Mutating a nanobody against a HEPN domain-containing protein

The target is a HEPN domain-containing protein from Pseudomonadota: MAREEIERARAVLANGEAFLPSPARAETGDPRDSCYMTAIAAELGLKAYLSSQGWSDDRYRRDVRHDLEKGLAHAGKSGMVGTGDELADVIAVLNAYYPRHAFDRFDGDQVFASKARAAVAGLFDAVRPYAEASGGR

The starting nanobody, numbered sequentially along its chain, is: QVQLVESGGGLVQSGDSLRLSCTASGRIDDIIGYGWYRQAPGKRRELVADIFLFGGIHYADSVKGRFTISRDNTKDTVYLQMNSLKPEDTAVYYCNAFDYEDLTRYWGKGTQVTVSS

Computed backbone of the complex, before any changes:
Amino acid sequence: MAREEIERARAVLANGEAFLPSPARAETGDPRDSCYMTAIAAELGLKAYLSSQGWSDDRYRRDVRHDLEKGLAHAGKSGMVGTGDELADVIAVLNAYYPRHAFDRFDGDQVFASKARAAVAGLFDAVRPYAEASGGR
Amino acid sequence: QVQLVESGGGLVQSGDSLRLSCTASGRIDDIIGYGWYRQAPGKRRELVADIFLFGGIHYADSVKGRFTISRDNTKDTVYLQMNSLKPEDTAVYYCNAFDYEDLTRYWGKGTQVTVSS
């Protein structure tokens, strides 16, 4: 049971890291795709953290779903720190589009896309130790 | 749930080309991306290429310029055109689809590609 939760949290984090666009992709790609990928990565990072704190997939689906701001708020209440100062602002922008699949209408640019990518990379750096935490680390 | 069926693998010689196909079926309305991964014996599964909702494409450095990912939405099919094949490309190739609704990756069973000298 605890072993399965750890394996799930690690798998969720790895999935999120695979979605995070490369710096080059964020700098030169279509911001609609790269920001959607970044939003998915953010959700998976937050889900990985909350899974490490004992959340089930069903609880995440019920209490957060795709609402990145709710995910961030719950992670903060559960003690997540070290995510950098820009994450909340980036999440607020992404959350205007992500829960409703509205990135076809996204009008941000590659400068924002690069900033968002970097902020979510910082989220992963903060979360990674907790996704390994079955050993009490 | 989503089912993915790969085809097109086989045994070829160095320098040859192959085209892999992956057809998706089932609940596919929430699929927002497809990818090809590969796993050689004794190695971890690695990303080869992916293609995302608005046409964004990424390739692993080891395949850039040789492989091309594409999709045909009318057939729910994603392709991997593999040119200038090398023995190092030998692996089982897996199709992957990402479902936004459940944040779940679905995997095919894989197709073997073997490149001899």

All structures and binding effects here are computed predictions, not measurements.

Round 1 makes F52Y and L53W in CDR2, and the variant scores level with the starting design. The binder's Phe52 lies against target Asp33, Met37 and Ile40, whereas tyrosine keeps Met37 and shifts toward Phe19 and Arg25. Binder Leu53 rests on target Tyr36, but tryptophan only grazes target Asp33. Contacts seem to be traded without net gain, so the starting design remains the current lead.

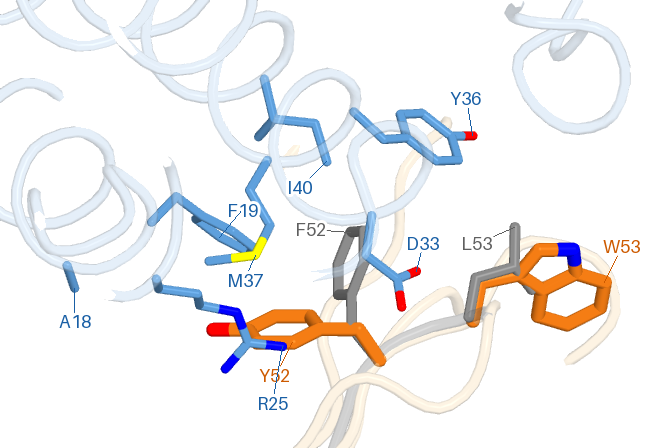
F52Y and L53W near target Phe19, Arg25, Asp33, Tyr36 and Met37, with old side chains gray, new ones orange and target residues blue. Here and below, any dashes link polar atoms that lie close in one sampled model; a bond that most other predictions lack is treated as absent in the text.

Round 2 combines I32K, G55D and F98V, one in each CDR, and the predicted effect is neutral. Lysine loosens the contact that binder Ile32 has with target Tyr36, and position 55 only brushes target Asp33 either way. The smaller Val98 keeps target Phe19 but loses Ile40, which binder Leu103 picks up, perhaps in compensation. None is kept.

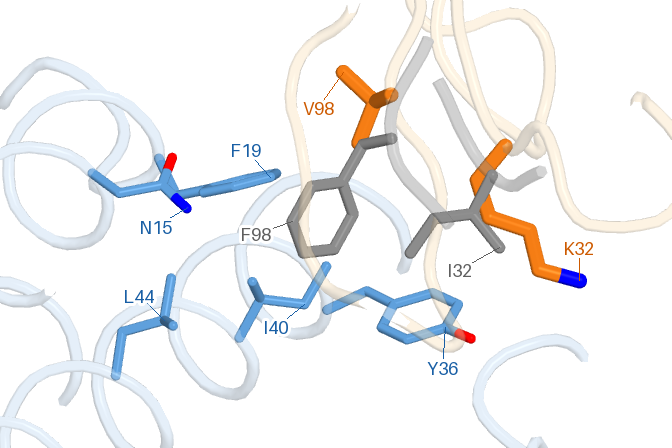
F98V and I32K with target Phe19, Tyr36 and Ile40.

Round 3 tries F52R and F54P in CDR2 with F98H in CDR3, giving a far poorer predicted binder that is discarded. These phenylalanines cover much of the site, including target Phe19, Met37, Ile40 and Phe103. The variant cannot be placed reliably, so its contacts are unknown. Losing so much hydrophobic surface is a plausible cause, but no single mutation can be blamed.

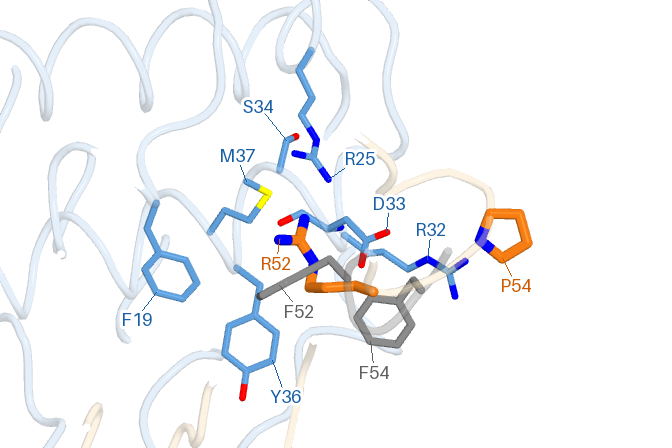
F52R and F54P laid onto the earlier design's pose, beside target Arg32, Asp33 and Met37.

Round 4 tests D50S in CDR2, which scores about the same as the current lead. Binder Asp50 forms a salt bridge with target Arg25, while serine hardly reaches it. The bridge appears dispensable here, possibly because pairing the charges only just repays the cost of taking them out of water. Asp50 stays.

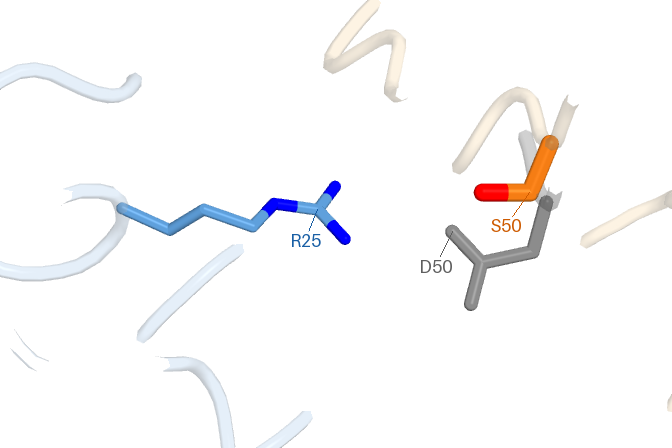
D50S beside target Arg25.

Round 5 brings E101D and R105F into CDR3, and the predicted effect is positive. The shorter Asp101 keeps the salt bridge to target Arg65, though a backbone hydrogen bond to it goes. Binder position 105 still lies on target Phe19, now with an aromatic ring that may suit this nonpolar neighbor better than a charged arginine. Their contributions can't be separated, and both enter the current lead.

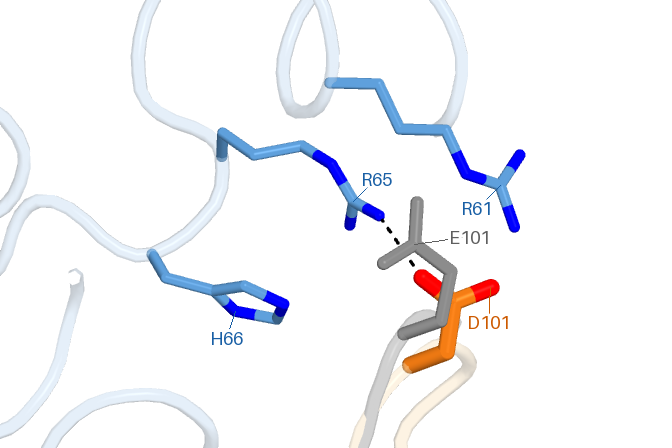
E101D with target Arg61, Arg65 and His66.

In round 6, F98Y and F105Y in CDR3 score below the current lead. Both rings still meet target Phe19, and Tyr98 retains target Ile40. Elsewhere, binder Ile32, Phe52 and Leu53 lose contact with target Ile40, Asp33 and Tyr36, respectively. The added hydroxyls may fit this hydrophobic patch poorly and nudge the other loops away. Both phenylalanines stay.

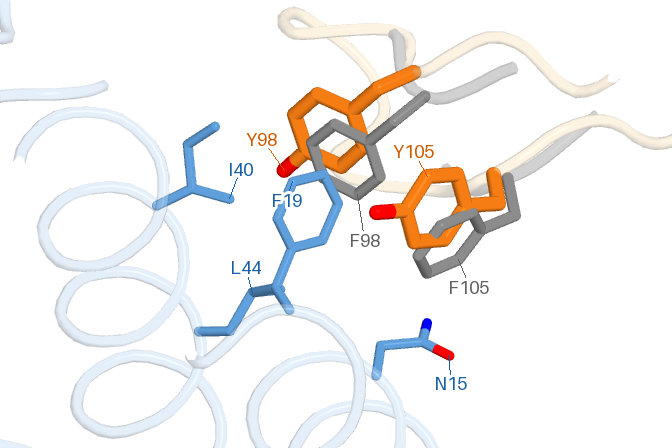
F98Y and F105Y among target Asn15, Phe19, Ile40 and Leu44.

Round 7 makes H58N in CDR2, with no appreciable predicted effect. Binder His58 leans on target Arg25, and the smaller asparagine only skims it. That packing seems to matter little, and the current lead is unchanged.

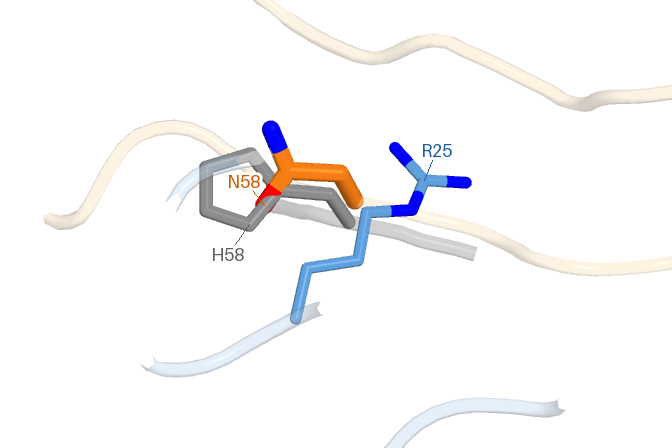
H58N next to target Arg25.

Round 8 pairs L53I with F54Y in CDR2 and yields a comparable predicted binder. Isoleucine sits on target Tyr36 as leucine does. Tyrosine preserves the ring's contacts with target Arg32, Asp33, Phe103 and Asp104, adding a hydrogen bond to the Asp104 backbone. That bond may simply replace one to water. Neither mutation is carried forward.

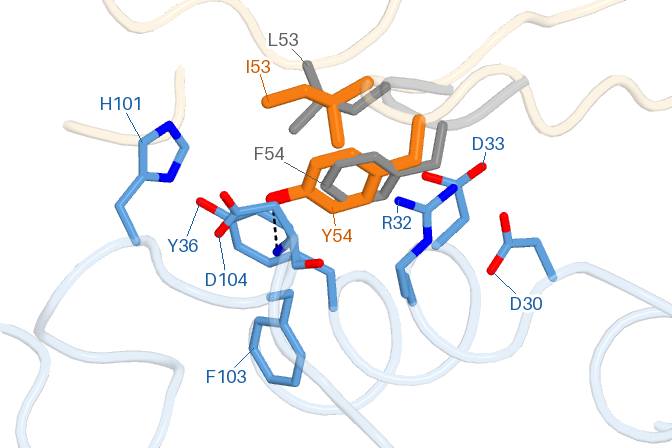
F54Y and L53I with target Arg32, Asp33, Tyr36, Phe103 and Asp104.

Round 9 puts D101L and F105Y into CDR3, and the predicted effect is strongly negative. Leucine cannot replace the salt bridge from binder Asp101 to target Arg65, and tyrosine again adds a hydroxyl to the ring that meets target Phe19. No dependable bound arrangement emerges. The lost charge is a reasonable suspect, though F105Y also appears in the round 6 decline. Both are dropped.

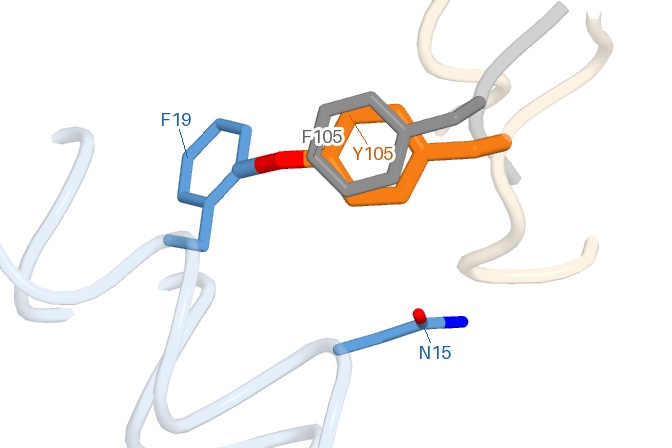
F105Y with target Asn15 and Phe19.

Round 10 combines G33V in CDR1 with H58N in CDR2, and the pair scores above the current lead. Binder Gly33 has no stable target contact, whereas valine just reaches target Phe19. Binder Asn58 now lies against target Arg25 and hydrogen bonds to target Asp33, while binder Tyr100 gains a backbone hydrogen bond to target His66. Some CDR2 packing is lost. Since H58N alone is neutral on the same background, valine appears to matter, by itself or with the asparagine, perhaps by restricting the backbone. Both are kept.

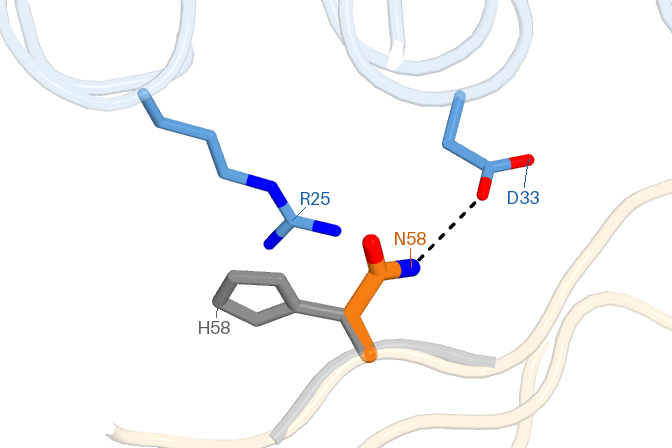
H58N with target Arg25 and Asp33, the old binder laid onto the new pose.

Round 11 tries Y100F and L103N in CDR3, and the result is a much poorer predicted binder. Phenylalanine stays among target His66, Tyr98 and His101, but lacks the hydroxyl that bonds to the Tyr98 backbone. Binder Leu103 lies against target Glu43 and Leu44; asparagine hydrogen bonds to Glu43 and meets target Lys47 but leaves Leu44. The missing hydroxyl, the lost hydrophobic contact or both could be responsible, and neither mutation is adopted.

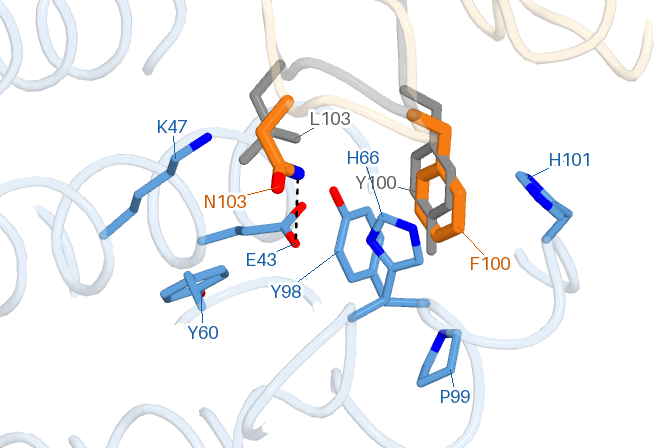
Y100F and L103N with target Glu43, Lys47, His66, Tyr98 and His101.

Round 12 makes T104E in CDR3 and produces a better predicted binder. Threonine has no lasting contact with the target, while the longer, negatively charged glutamate forms a salt bridge with target Arg8. As a lone mutation it earns the credit, most likely through that charge pair, and it joins the current lead.

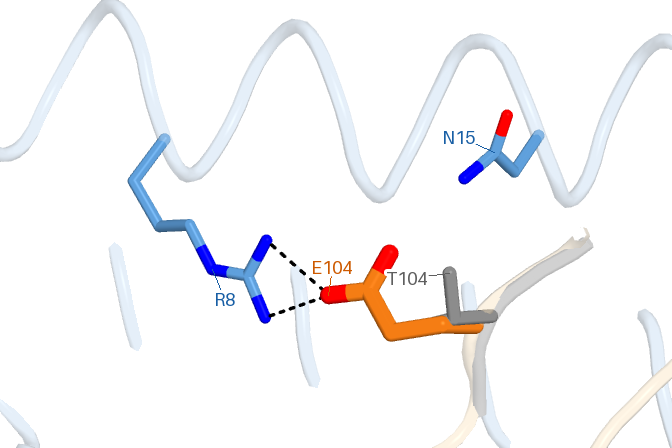
T104E near target Arg8 and Asn15.

In round 13, G55L in CDR2 with Y100H and D101E in CDR3 scores far below the current lead. Where glycine only grazes target Asp33, leucine also covers target Arg32, Tyr36, Phe103 and Asp104. Binder His100 still hydrogen bonds to target Tyr98 but loses the backbone bond to target His66. Binder Glu101 keeps the salt bridges to target Arg61 and Arg65 but loses the backbone bond to Arg61, and binder Asn58 no longer bonds to target Asp33. The extra packing may not make up for these lost hydrogen bonds. All three mutations are dropped.

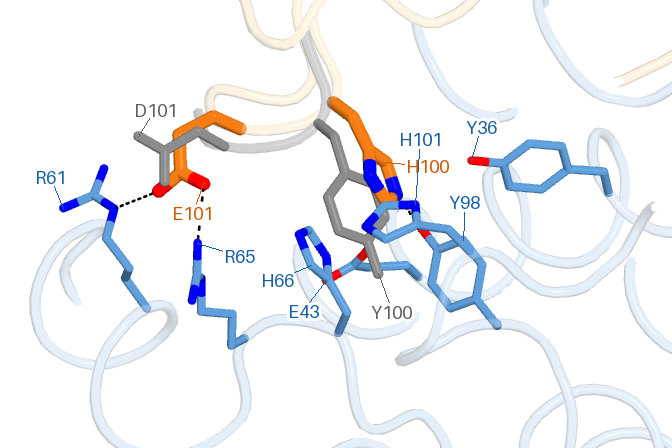
Y100H and D101E with target Arg61, Arg65, His66 and Tyr98.

Round 14 introduces I28T in CDR1 with G56L and I57K in CDR2, and the predicted effect is negative. Binder position 28 makes no consistent contact either way. Leu56 swaps glycine's backbone hydrogen bond to target Asp33 for packing, and Lys57 loses isoleucine's light touch on the same residue. The binder also gives up the Asp50 bridge to target Arg25 and the Phe52 contact with target Asp33, suggesting that CDR2 settles less well. The current lead stands.

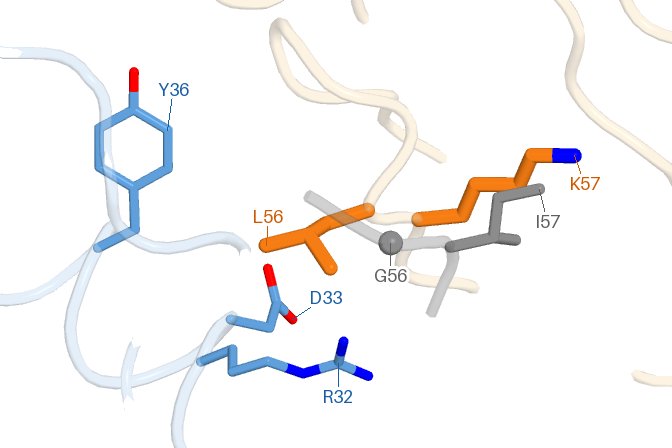
G56L and I57K with target Arg32, Asp33 and Tyr36.

Round 15 tests just I28T and G56L, which also score below the current lead and are set aside. Thr28 again has no stable contact, and Leu56 trades the backbone bond for packing against target Arg25, Asp33 and Met37. The same binder Asp50 and Phe52 contacts disappear, along with that of binder Ile32 on target Tyr36. So the decline doesn't require I57K, and round 4 suggests the lost salt bridge alone is not enough to explain it.

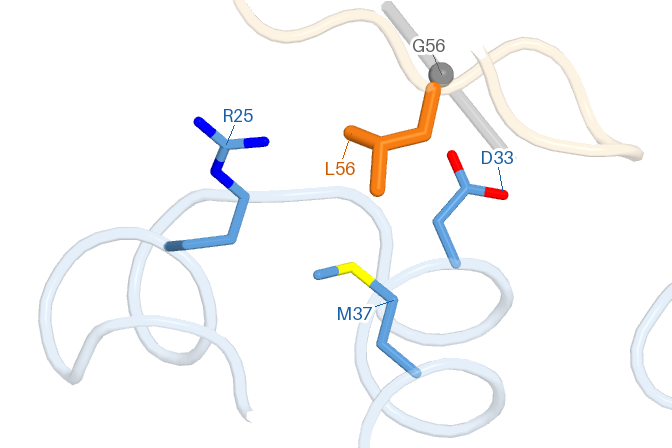
G56L with target Arg25, Asp33 and Met37, the old binder laid onto the new pose.

Round 16 combines L53N, G56L and I57K in CDR2, and the variant scores above the current lead and replaces it. Asn53 brushes target Tyr36, where leucine by now has no steady contact, and Lys57 only grazes target Asp33. Leu56 again gives up the backbone bond, this time lying across target Asp30, Arg32 and Asp33, while binder Phe54 gains target Arg32 and Tyr36. Against that, binder Asn58 loses its bond to target Asp33, and binder Asp50 comes close to that like charge. Relative to round 14, L53N is present and I28T absent. Either could account for the reversal, and the contacts don't settle which.

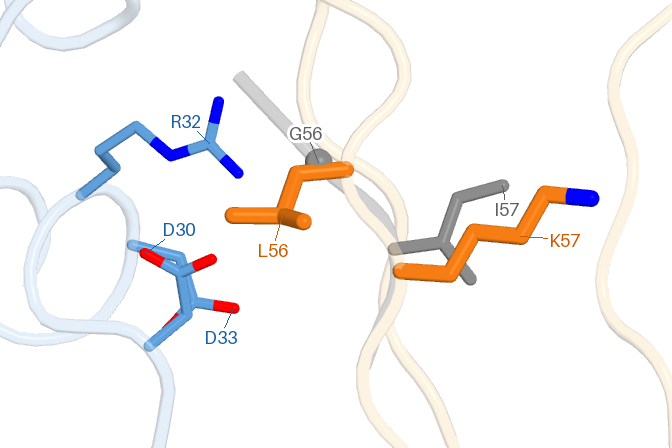
G56L and I57K with target Asp30, Arg32 and Asp33.

The round 16 design is the best overall and a far better predicted binder than the start, with a confidently modelled interface. It carries G33V, L53N, G56L, I57K, H58N, E101D, T104E and R105F.

Its sequence is: QVQLVESGGGLVQSGDSLRLSCTASGRIDDIIVYGWYRQAPGKRRELVADIFNFGLKNYADSVKGRFTISRDNTKDTVYLQMNSLKPEDTAVYYCNAFDYDDLEFYWGKGTQVTVSS

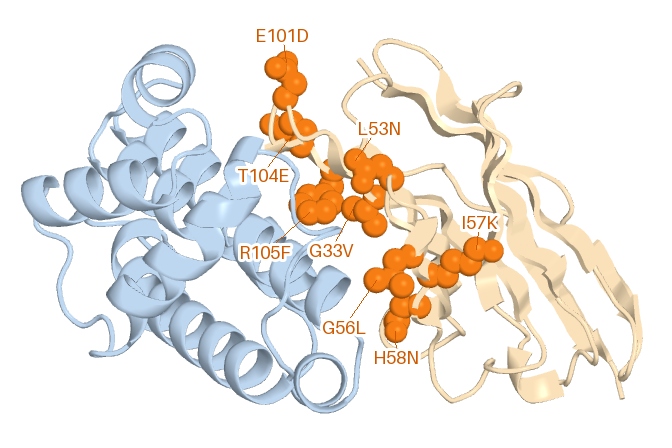
The whole final complex, with the target pale blue, the binder pale orange and side chains that differ from the start as orange spheres.

For this target, the predictions favor a hydrophobic center with well-placed acids around it. Binder Phe52, Phe98 and Phe105, helped by Ile32 and Val33, cover the helical surface formed by target Phe19, Tyr36, Met37, Ile40 and Leu44. Binder position 54 takes an aromatic ring, either phenylalanine or tyrosine, against target Arg32 and Phe103. In CDR3, the favored set is Tyr100 bonded to target His66 and Tyr98, an acid at 101 facing target Arg61 and Arg65, leucine at 103, and glutamate at 104. That glutamate can reach target Arg8, although the bridge is not among the final model's main contacts. Leucine at binder position 56 is favored only in the combination with Asn53 and Lys57.

The predictions argue against stripping out the binder's phenylalanines together, putting tyrosines at both 98 and 105, or using combinations that replace Tyr100, make 103 polar or remove the charge at 101. These warnings all come from grouped mutations, so they are less certain for any one position. Extra contacts alone are a poor guide, since several variants gain packing or a hydrogen bond without becoming better predicted binders.